The starting design is an antibody Fv with no reliably predicted position on its target, a bacterial protein of the carbohydrate kinase family. Nothing here is measured in a lab: the structures are computed, and each effect is called from a model's assessment of the interface.

Target sequence, possibly a single domain: MTMTVAAVGVHVLDTHVLGISSIPSGSEGQLVETIRMSAAGTAGGTALVLARLGATVRSYGAVGDDPVGDTLLALLRRSGVDVGGLVRKPEAQTSASVLPVQPNG

Starting design: VH: EVQLVESGAEVKKPGSSVKVSCKASGGTFSNSETSWVRQAPGQGLEWMGGIEHIVDKPNYAQKFQGRVTITADRSTSTVYMELSGLRSEDTAVYYCARDSSELGGAALILWGRGTLVTVSS VL: QSVLTQPPSASGTPGQRVTISCSGSSSNIGEWHVYWYQQLPGTAPKLLIYRNNNRPSGVPDRFSGSKSGTSASLAISGLRSEDEADYYCATWDDSLDASVFGGGTKLTVL

Structure prediction before any mutation:
Amino acid sequence: MTMTVAAVGVHVLDTHVLGISSIPSGSEGQLVETIRMSAAGTAGGTALVLARLGATVRSYGAVGDDPVGDTLLALLRRSGVDVGGLVRKPEAQTSASVLPVQPNG
Amino acid sequence: EVQLVESGAEVKKPGSSVKVSCKASGGTFSNSETSWVRQAPGQGLEWMGGIEHIVDKPNYAQKFQGRVTITADRSTSTVYMELSGLRSEDTAVYYCARDSSELGGAALILWGRGTLVTVSS
Amino acid sequence: QSVLTQPPSASGTPGQRVTISCSGSSSNIGEWHVYWYQQLPGTAPKLLIYRNNNRPSGVPDRFSGSKSGTSASLAISGLRSEDEADYYCATWDDSLDASVFGGGTKLTVL
């Protein structure tokens, strides 16, 4: 019998920008070859890790009814998380972070 | 109960295209991904691509990149797979399959009966 | 050829336990869940095991899955003649950016 774990709380979309040489200033931009996205947050990160370890996980919380929220739900699903407990909030923005990663790691 | 109903068998000439449909009876796309998996006679299963309905975004296996197009029509709950530039090696049964939110992604719990596409001159 | 390697065949007698292996790499089984499908002759595949070791409703508990490192295994205990089928492992592969199936194992019940 497999126990279902509830991951209750904040779910965040983290965007990792790989191979950036420096953080652009002002109106500057920088092209990179790789951008990776992952689920994070107090509940999102926990849900992801537990699901990848083989647990049955259902996430609960709120995400925005926006493209960031769509992406977050899709990433959680691919990792094996049941997203049926996540409520879409039409006027909220889904939490997100941008995480620059230098070329050597 | 949701069923995936695929279009009927087709016979095609080399160089032509085929478009197979997959309609979900009694269901919607919701938080799911629909995949297309083919099986040549006497061979194993081969993932061709899928569409994540949350974002309406297709993803294709590299082998089929440029030849396959997967689309969805939300108003009819139908997913389509179009394969162009057909060759004899494309003779196969083409399955649509769908996961569910409850089992997590990639768990293809729901399968169509398959569409035989025969490519011959 | 698939990046997931399965034996092409396996066999057993009624009542025995049979295992079917699925060997992959760090870019697939090492990082992602493994799924197993049963395909009876002339029929569509059926989900047998999801997320390494879970059974969908209606799959008997004599079917079990496991995963260790970059390999996975399907075990069938109490083998029955109706278990004669093709069995496929499947997972995601980061290098291919795609879902992949193993080559399949034809199980014969002697």

HC and LC mark the binder's heavy and light chains, each numbered sequentially. Every mutant is made from the current lead, initially the starting design, and compared with it.

Problem. Is the HC Gly105 to Asp mutant predicted to bind more tightly than the starting design?

Solution. No, less tightly. The swap puts a charged side chain in place of a flexible glycine in CDR-H3. Neither version has a dependable pose, so contacts cannot explain the drop.

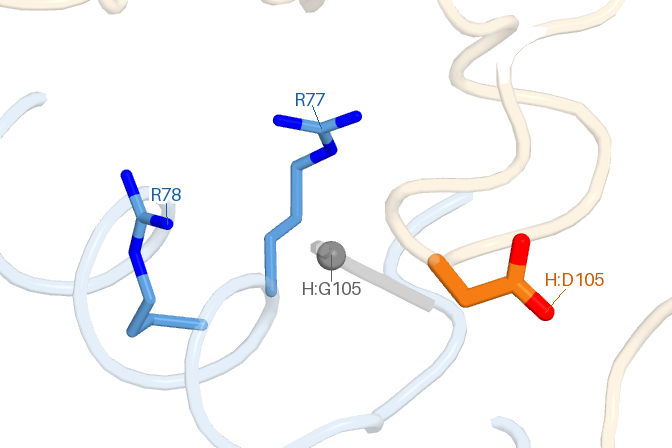
HC Gly105 to Asp, with the old residue in gray, the new one in orange, and target Arg77 and Arg78 in blue. Here and below, any dashes link polar atoms that lie close in one sampled model; some don't hold up in repeat predictions, and the text doesn't count them.

Problem. Would LC His33 to Tyr be a gain or a loss for modelled binding?

Solution. A loss. Tyrosine brings a larger ring into CDR-L1, but with the binder's placement still uncertain, blaming its size is only a guess.

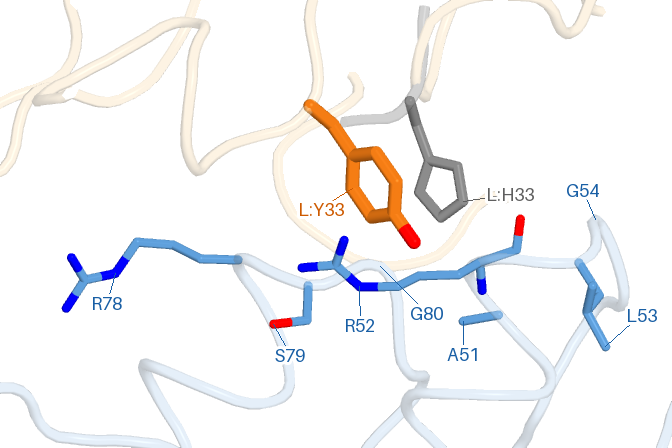
LC His33 to Tyr, near target Ala51, Arg52 and Ser79.

Problem. Going by the predictions, can I order HC Gly105 to Ala without losing binding?

Solution. Yes, binding is expected to hold steady. A methyl group seems tolerable where aspartate is not, although the pose remains unsettled. With nothing gained, glycine stays.

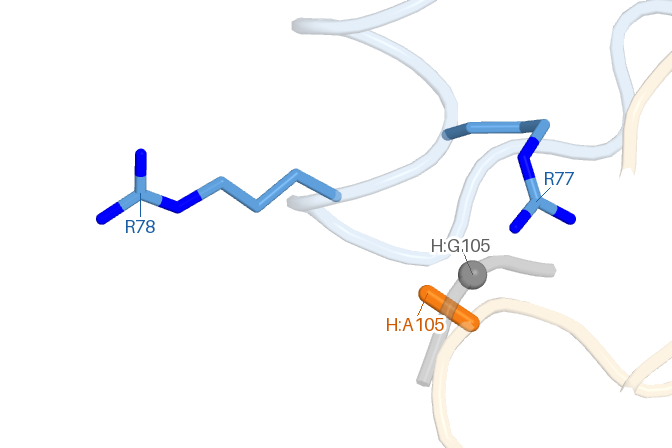
HC Gly105 to Ala, beside target Arg77 and Arg78.

Problem. Does the HC Ser32 to Leu mutant bind more tightly than the current lead in the model?

Solution. No, less tightly. A small polar side chain in CDR-H1 becomes larger and hydrophobic, and there is no trustworthy complex to show why that hurts.

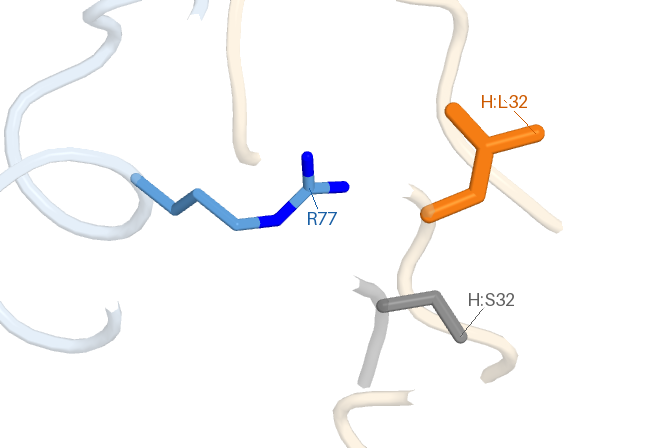
HC Ser32 to Leu, with target Arg77.

Problem. Would HC Val55 to Ile be a gain or a loss for predicted binding?

Solution. A gain, and this mutant becomes the current lead. The binder now takes a credible pose, with HC Ile55 in CDR-H2 resting against Asp70 on a target helix. Isoleucine keeps valine's branched shape and adds one carbon, which may give it the reach to settle on that surface.

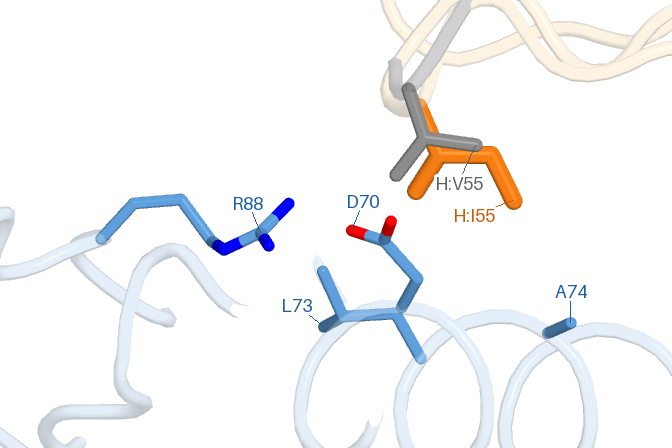
HC Val55 to Ile, with the old binder overlaid on the new pose, near target Asp70, Leu73, Ala74 and Arg88.

Problem. Can I order HC Ala106 to Met without expecting weaker binding?

Solution. Yes, binding is predicted to improve, and the swap is carried forward. Alanine at this CDR-H3 position makes no consistent contact, while methionine just grazes target Arg78. Nearby, HC Ser101 gains a hydrogen bond to target Asp82, so the benefit may come indirectly, through how the loop sits.

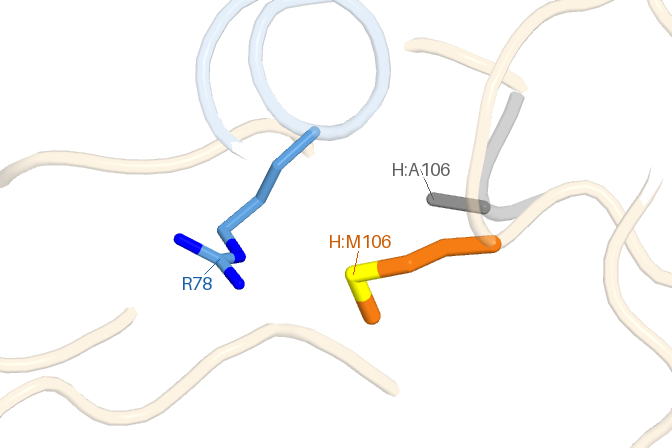
HC Ala106 to Met, beside target Arg78.

Problem. Is the LC Glu31 to Ala mutant expected to bind more tightly than the current lead?

Solution. No, less tightly. The CDR-L1 glutamate forms a salt bridge with target Arg52, which alanine hardly reaches. Three more distant contacts also go: the backbone hydrogen bond between HC Ile54 and target Arg88, the packing of HC Ile55 against target Ala74, and the bond from HC Ser101 to target Asp82. The charge pair probably helps steady the whole pose.

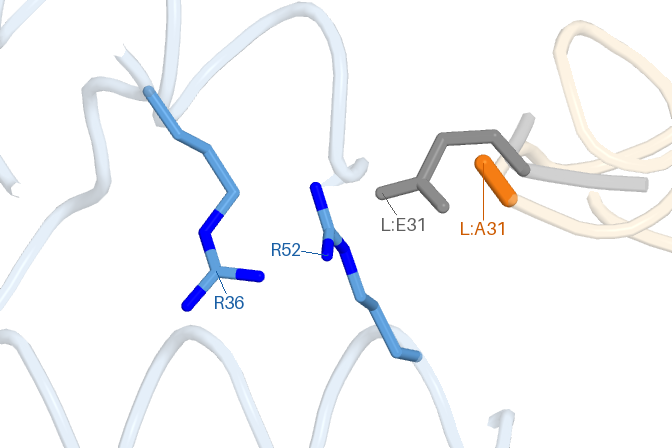
LC Glu31 to Ala, with target Arg36 and Arg52.

Problem. Would LC His33 to Asn be a gain or a loss for computed binding?

Solution. A gain, and it joins the current lead. Like histidine, asparagine hydrogen bonds to the backbone of target Ala51 and Ser79 and lies against target Arg52.

The differences appear elsewhere. LC Arg51 gains packing against target Gly54 and a hydrogen bond to target Thr56. HC Ile54 now leans on target Arg77 but loses its backbone bond with target Arg88, and HC Ile55 leaves target Ala74. The smaller amide may keep the same bonds while letting neighboring loops seat better.

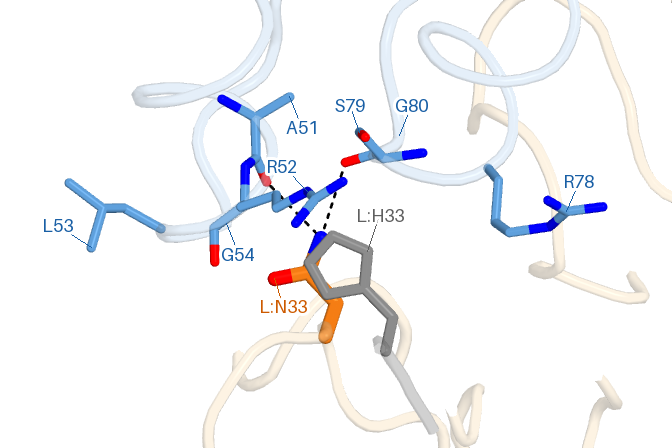
LC His33 to Asn, among target Ala51, Arg52, Gly54 and Ser79.

Problem. Can I order HC Glu33 to Gln without giving up predicted binding?

Solution. Yes, it should stay about level. Both side chains only brush target Arg77 from CDR-H1, so the charge here seems to matter little. HC Ile54 loses its packing against that arginine at no evident cost. The current lead is unchanged.

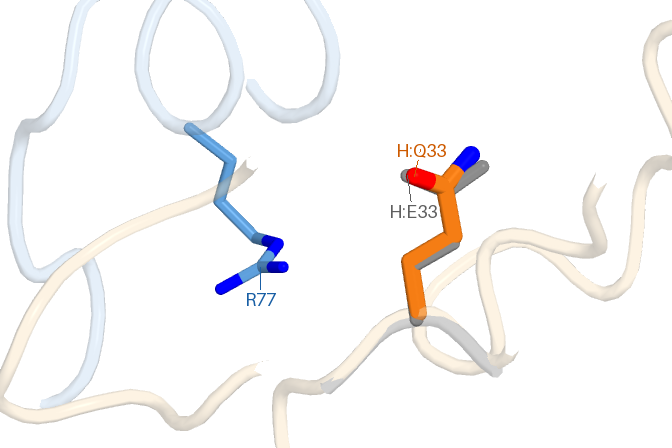
HC Glu33 to Gln, near target Arg77.

Problem. Does the model have the HC Gly105 to Leu mutant binding more tightly than the current lead?

Solution. No, far less tightly. In the current lead, this glycine's backbone hydrogen bonds to the backbone of target Arg77. With leucine, the binder can no longer be placed reliably. Such a close approach of two backbones probably leaves no room for a bulky side chain.

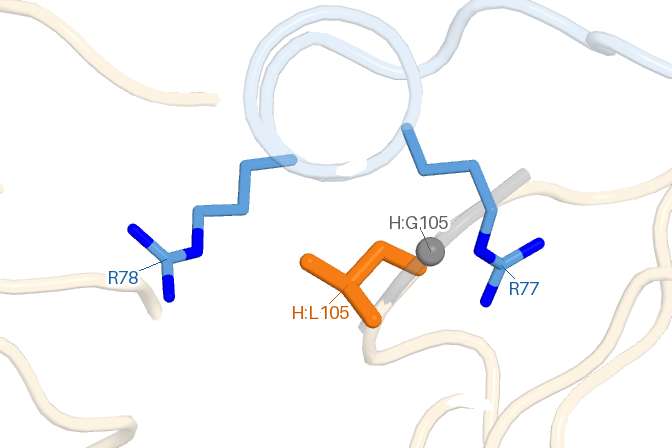
HC Gly105 to Leu, with target Arg77 and Arg78.

Problem. Would HC Glu102 to His be a gain or a loss for modelled binding?

Solution. Neither one. Both residues make only glancing contact with target Asp82, which suggests a tolerant spot in CDR-H3. A salt bridge appears between LC Glu31 and target Arg36 without a clear benefit, and the swap is not kept.

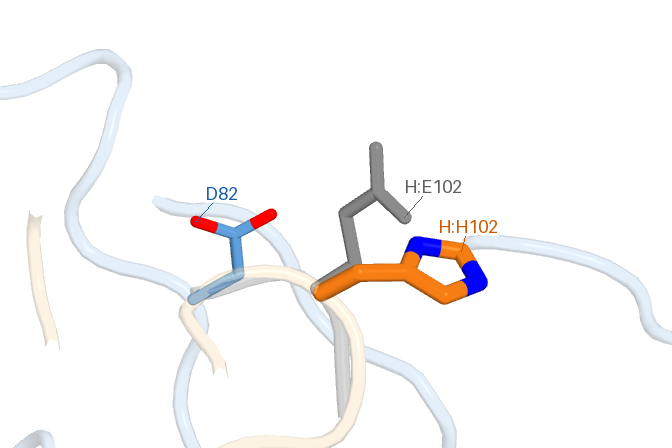
HC Glu102 to His, beside target Asp82.

Problem. On the current lead, can I order HC Gly105 to Asp without a predicted loss of binding?

Solution. No, binding is expected to drop sharply. Aspartate keeps the backbone bond to target Arg77 and adds packing and salt bridges with both that residue and target Arg78, while HC Asn31 gains contact with target Val83. These contacts look favorable and do not explain the result. Loop strain or the cost of burying a charge might outweigh them.

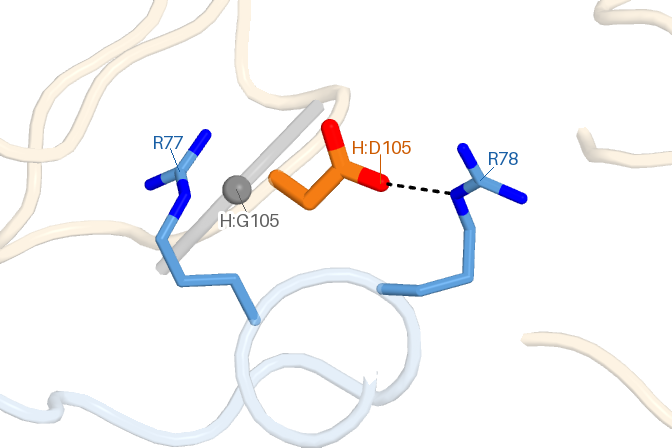
HC Gly105 to Asp, next to target Arg77 and Arg78.

Problem. Is the LC Asn33 to Gly mutant predicted to bind more tightly than the current lead?

Solution. No, much less tightly. Without a side chain, the position loses its bonds to the backbone of target Ala51 and Ser79 and its contact with target Arg52. LC Trp32 also comes off that arginine, LC Arg51 stops packing against target Gly54, and HC Ser101 loses its bond to target Asp82. Taken with histidine and tyrosine, this suggests a site for a compact side chain that can still hydrogen bond.

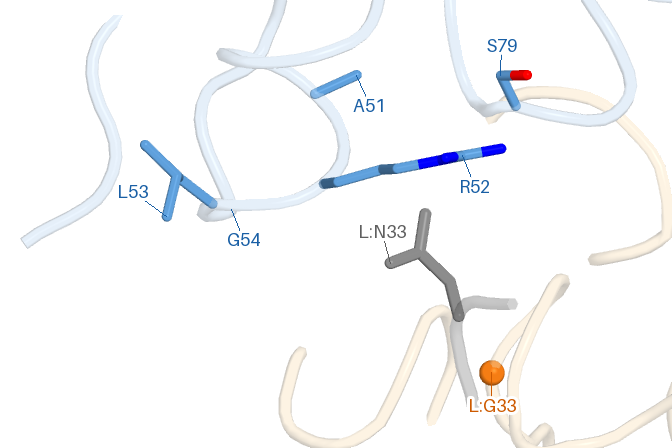
LC Asn33 to Gly, near target Ala51, Arg52, Gly54 and Ser79.

Problem. Would HC Asp99 to Asn be a gain or a loss for predicted binding?

Solution. A large loss. The CDR-H3 aspartate forms a salt bridge with target Arg77, whereas asparagine, similar in size but neutral, scarcely meets it. HC Glu33 picks up a bridge to that arginine, but HC Asn31 loses its backbone bond to it. The links from HC Ser101 to target Asp82 and from LC Glu31 to target Arg52 also break. A negative charge elsewhere apparently cannot stand in for this one.

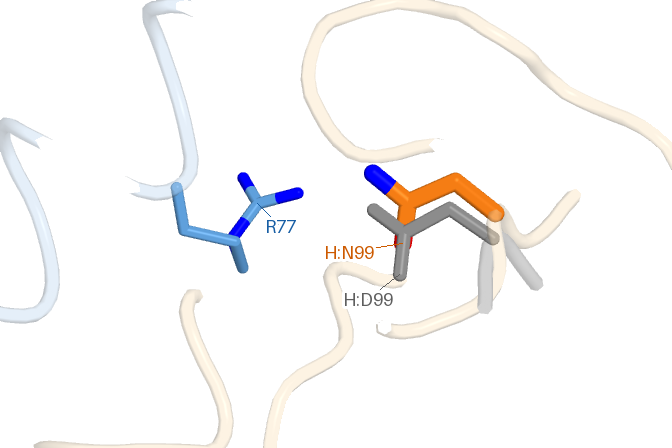
HC Asp99 to Asn, with target Arg77.

Problem. By the model's account, can I order LC Trp32 to Glu without losing binding?

Solution. No, predicted binding drops. The CDR-L1 tryptophan lies against target Arg52 and Arg78. Glutamate forms a salt bridge with the first of these, but LC Glu31 loses its own. In effect the bridge just moves over, and the broad ring, a good partner for arginine's flat guanidinium group, is gone.

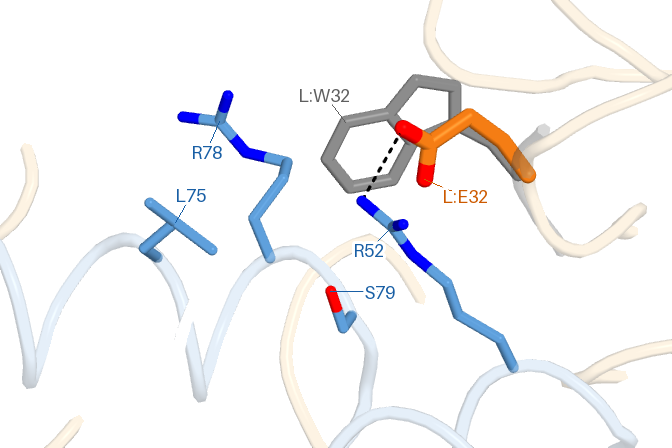
LC Trp32 to Glu, among target Arg52, Leu75, Arg78 and Ser79.

Problem. Does the LC Arg51 to Asn mutant bind more tightly than the current lead in the model?

Solution. No, far less tightly. From CDR-L2, arginine hydrogen bonds to target Thr56 and to the backbone of target Gly54 and Ala55, while lying against target Gly54 and Gly80. Asparagine keeps only the packing with target Gly54, probably because it is too short to span this loop. HC Ser101 also loses its bond to target Asp82, and a new contact between HC Asn31 and target Val83 does not compensate.

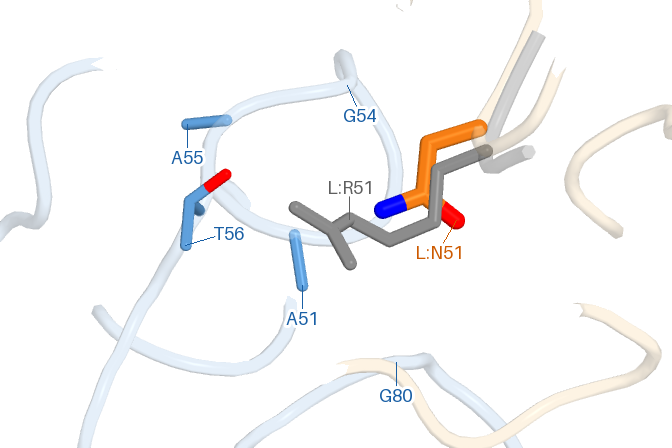
LC Arg51 to Asn, near target Gly54, Ala55, Thr56 and Gly80.

Problem. Would HC Asp99 to Glu be a gain or a loss for computed binding?

Solution. A large loss. The salt bridge with target Arg77 survives, but that arginine loses its backbone hydrogen bond with HC Asn31 and its packing with HC Glu52. The extra methylene may push it out of position. Together with the asparagine mutant, this implies that both charge and length matter.

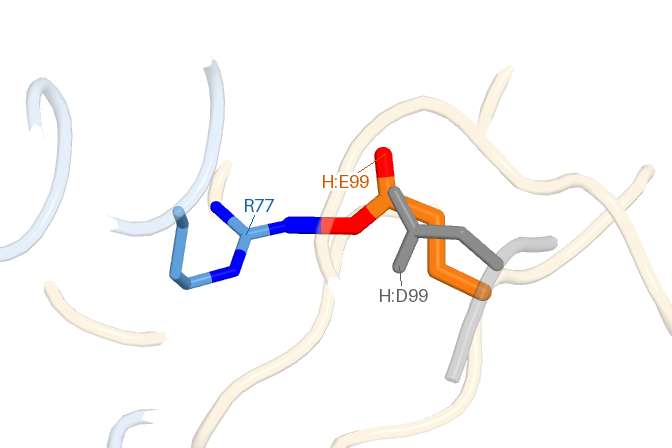
HC Asp99 to Glu, beside target Arg77.

The best design overall carries HC Val55 to Ile, HC Ala106 to Met and LC His33 to Asn. It is predicted to bind far better than the start, with moderate confidence in the modelled interface.

Final design: VH: EVQLVESGAEVKKPGSSVKVSCKASGGTFSNSETSWVRQAPGQGLEWMGGIEHIIDKPNYAQKFQGRVTITADRSTSTVYMELSGLRSEDTAVYYCARDSSELGGMALILWGRGTLVTVSS VL: QSVLTQPPSASGTPGQRVTISCSGSSSNIGEWNVYWYQQLPGTAPKLLIYRNNNRPSGVPDRFSGSKSGTSASLAISGLRSEDEADYYCATWDDSLDASVFGGGTKLTVL

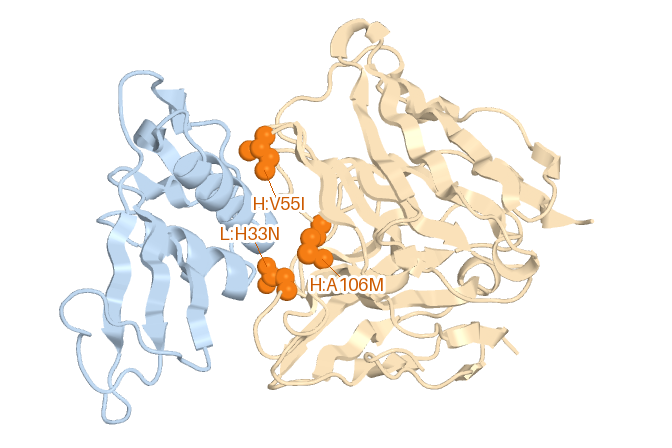
The whole final complex, with the target in pale blue, the binder in pale orange and the side chains that differ from the start as orange spheres.

The predictions favor a binder whose heavy chain surrounds target Arg77. That means a short acid at HC Asp99, a second salt bridge from HC Glu52, and backbone hydrogen bonds involving HC Asn31, Ser100 and Gly105. Along the same helix, HC Ile54 and Ile55 supply branched hydrophobic packing, and HC Lys57 pairs with target Asp70. Methionine is preferred to alanine at HC position 106, perhaps because it helps HC Ser101 reach target Asp82.

On the light chain, they favor an acid at position 31 for target Arg52, a broad aromatic ring at 32 against target Arg52 and Arg78, a compact amide at 33 for the target's backbone, and a long arginine at 51 for the target loop from Gly54 to Thr56.

They argue against side chains larger than alanine at HC position 105, neutralizing or lengthening HC Asp99, and trimming away the light chain's contacts. Although this surface is rich in arginine, adding acids is no shortcut: new salt bridges from HC position 105 and LC position 32 both come with weaker predicted binding.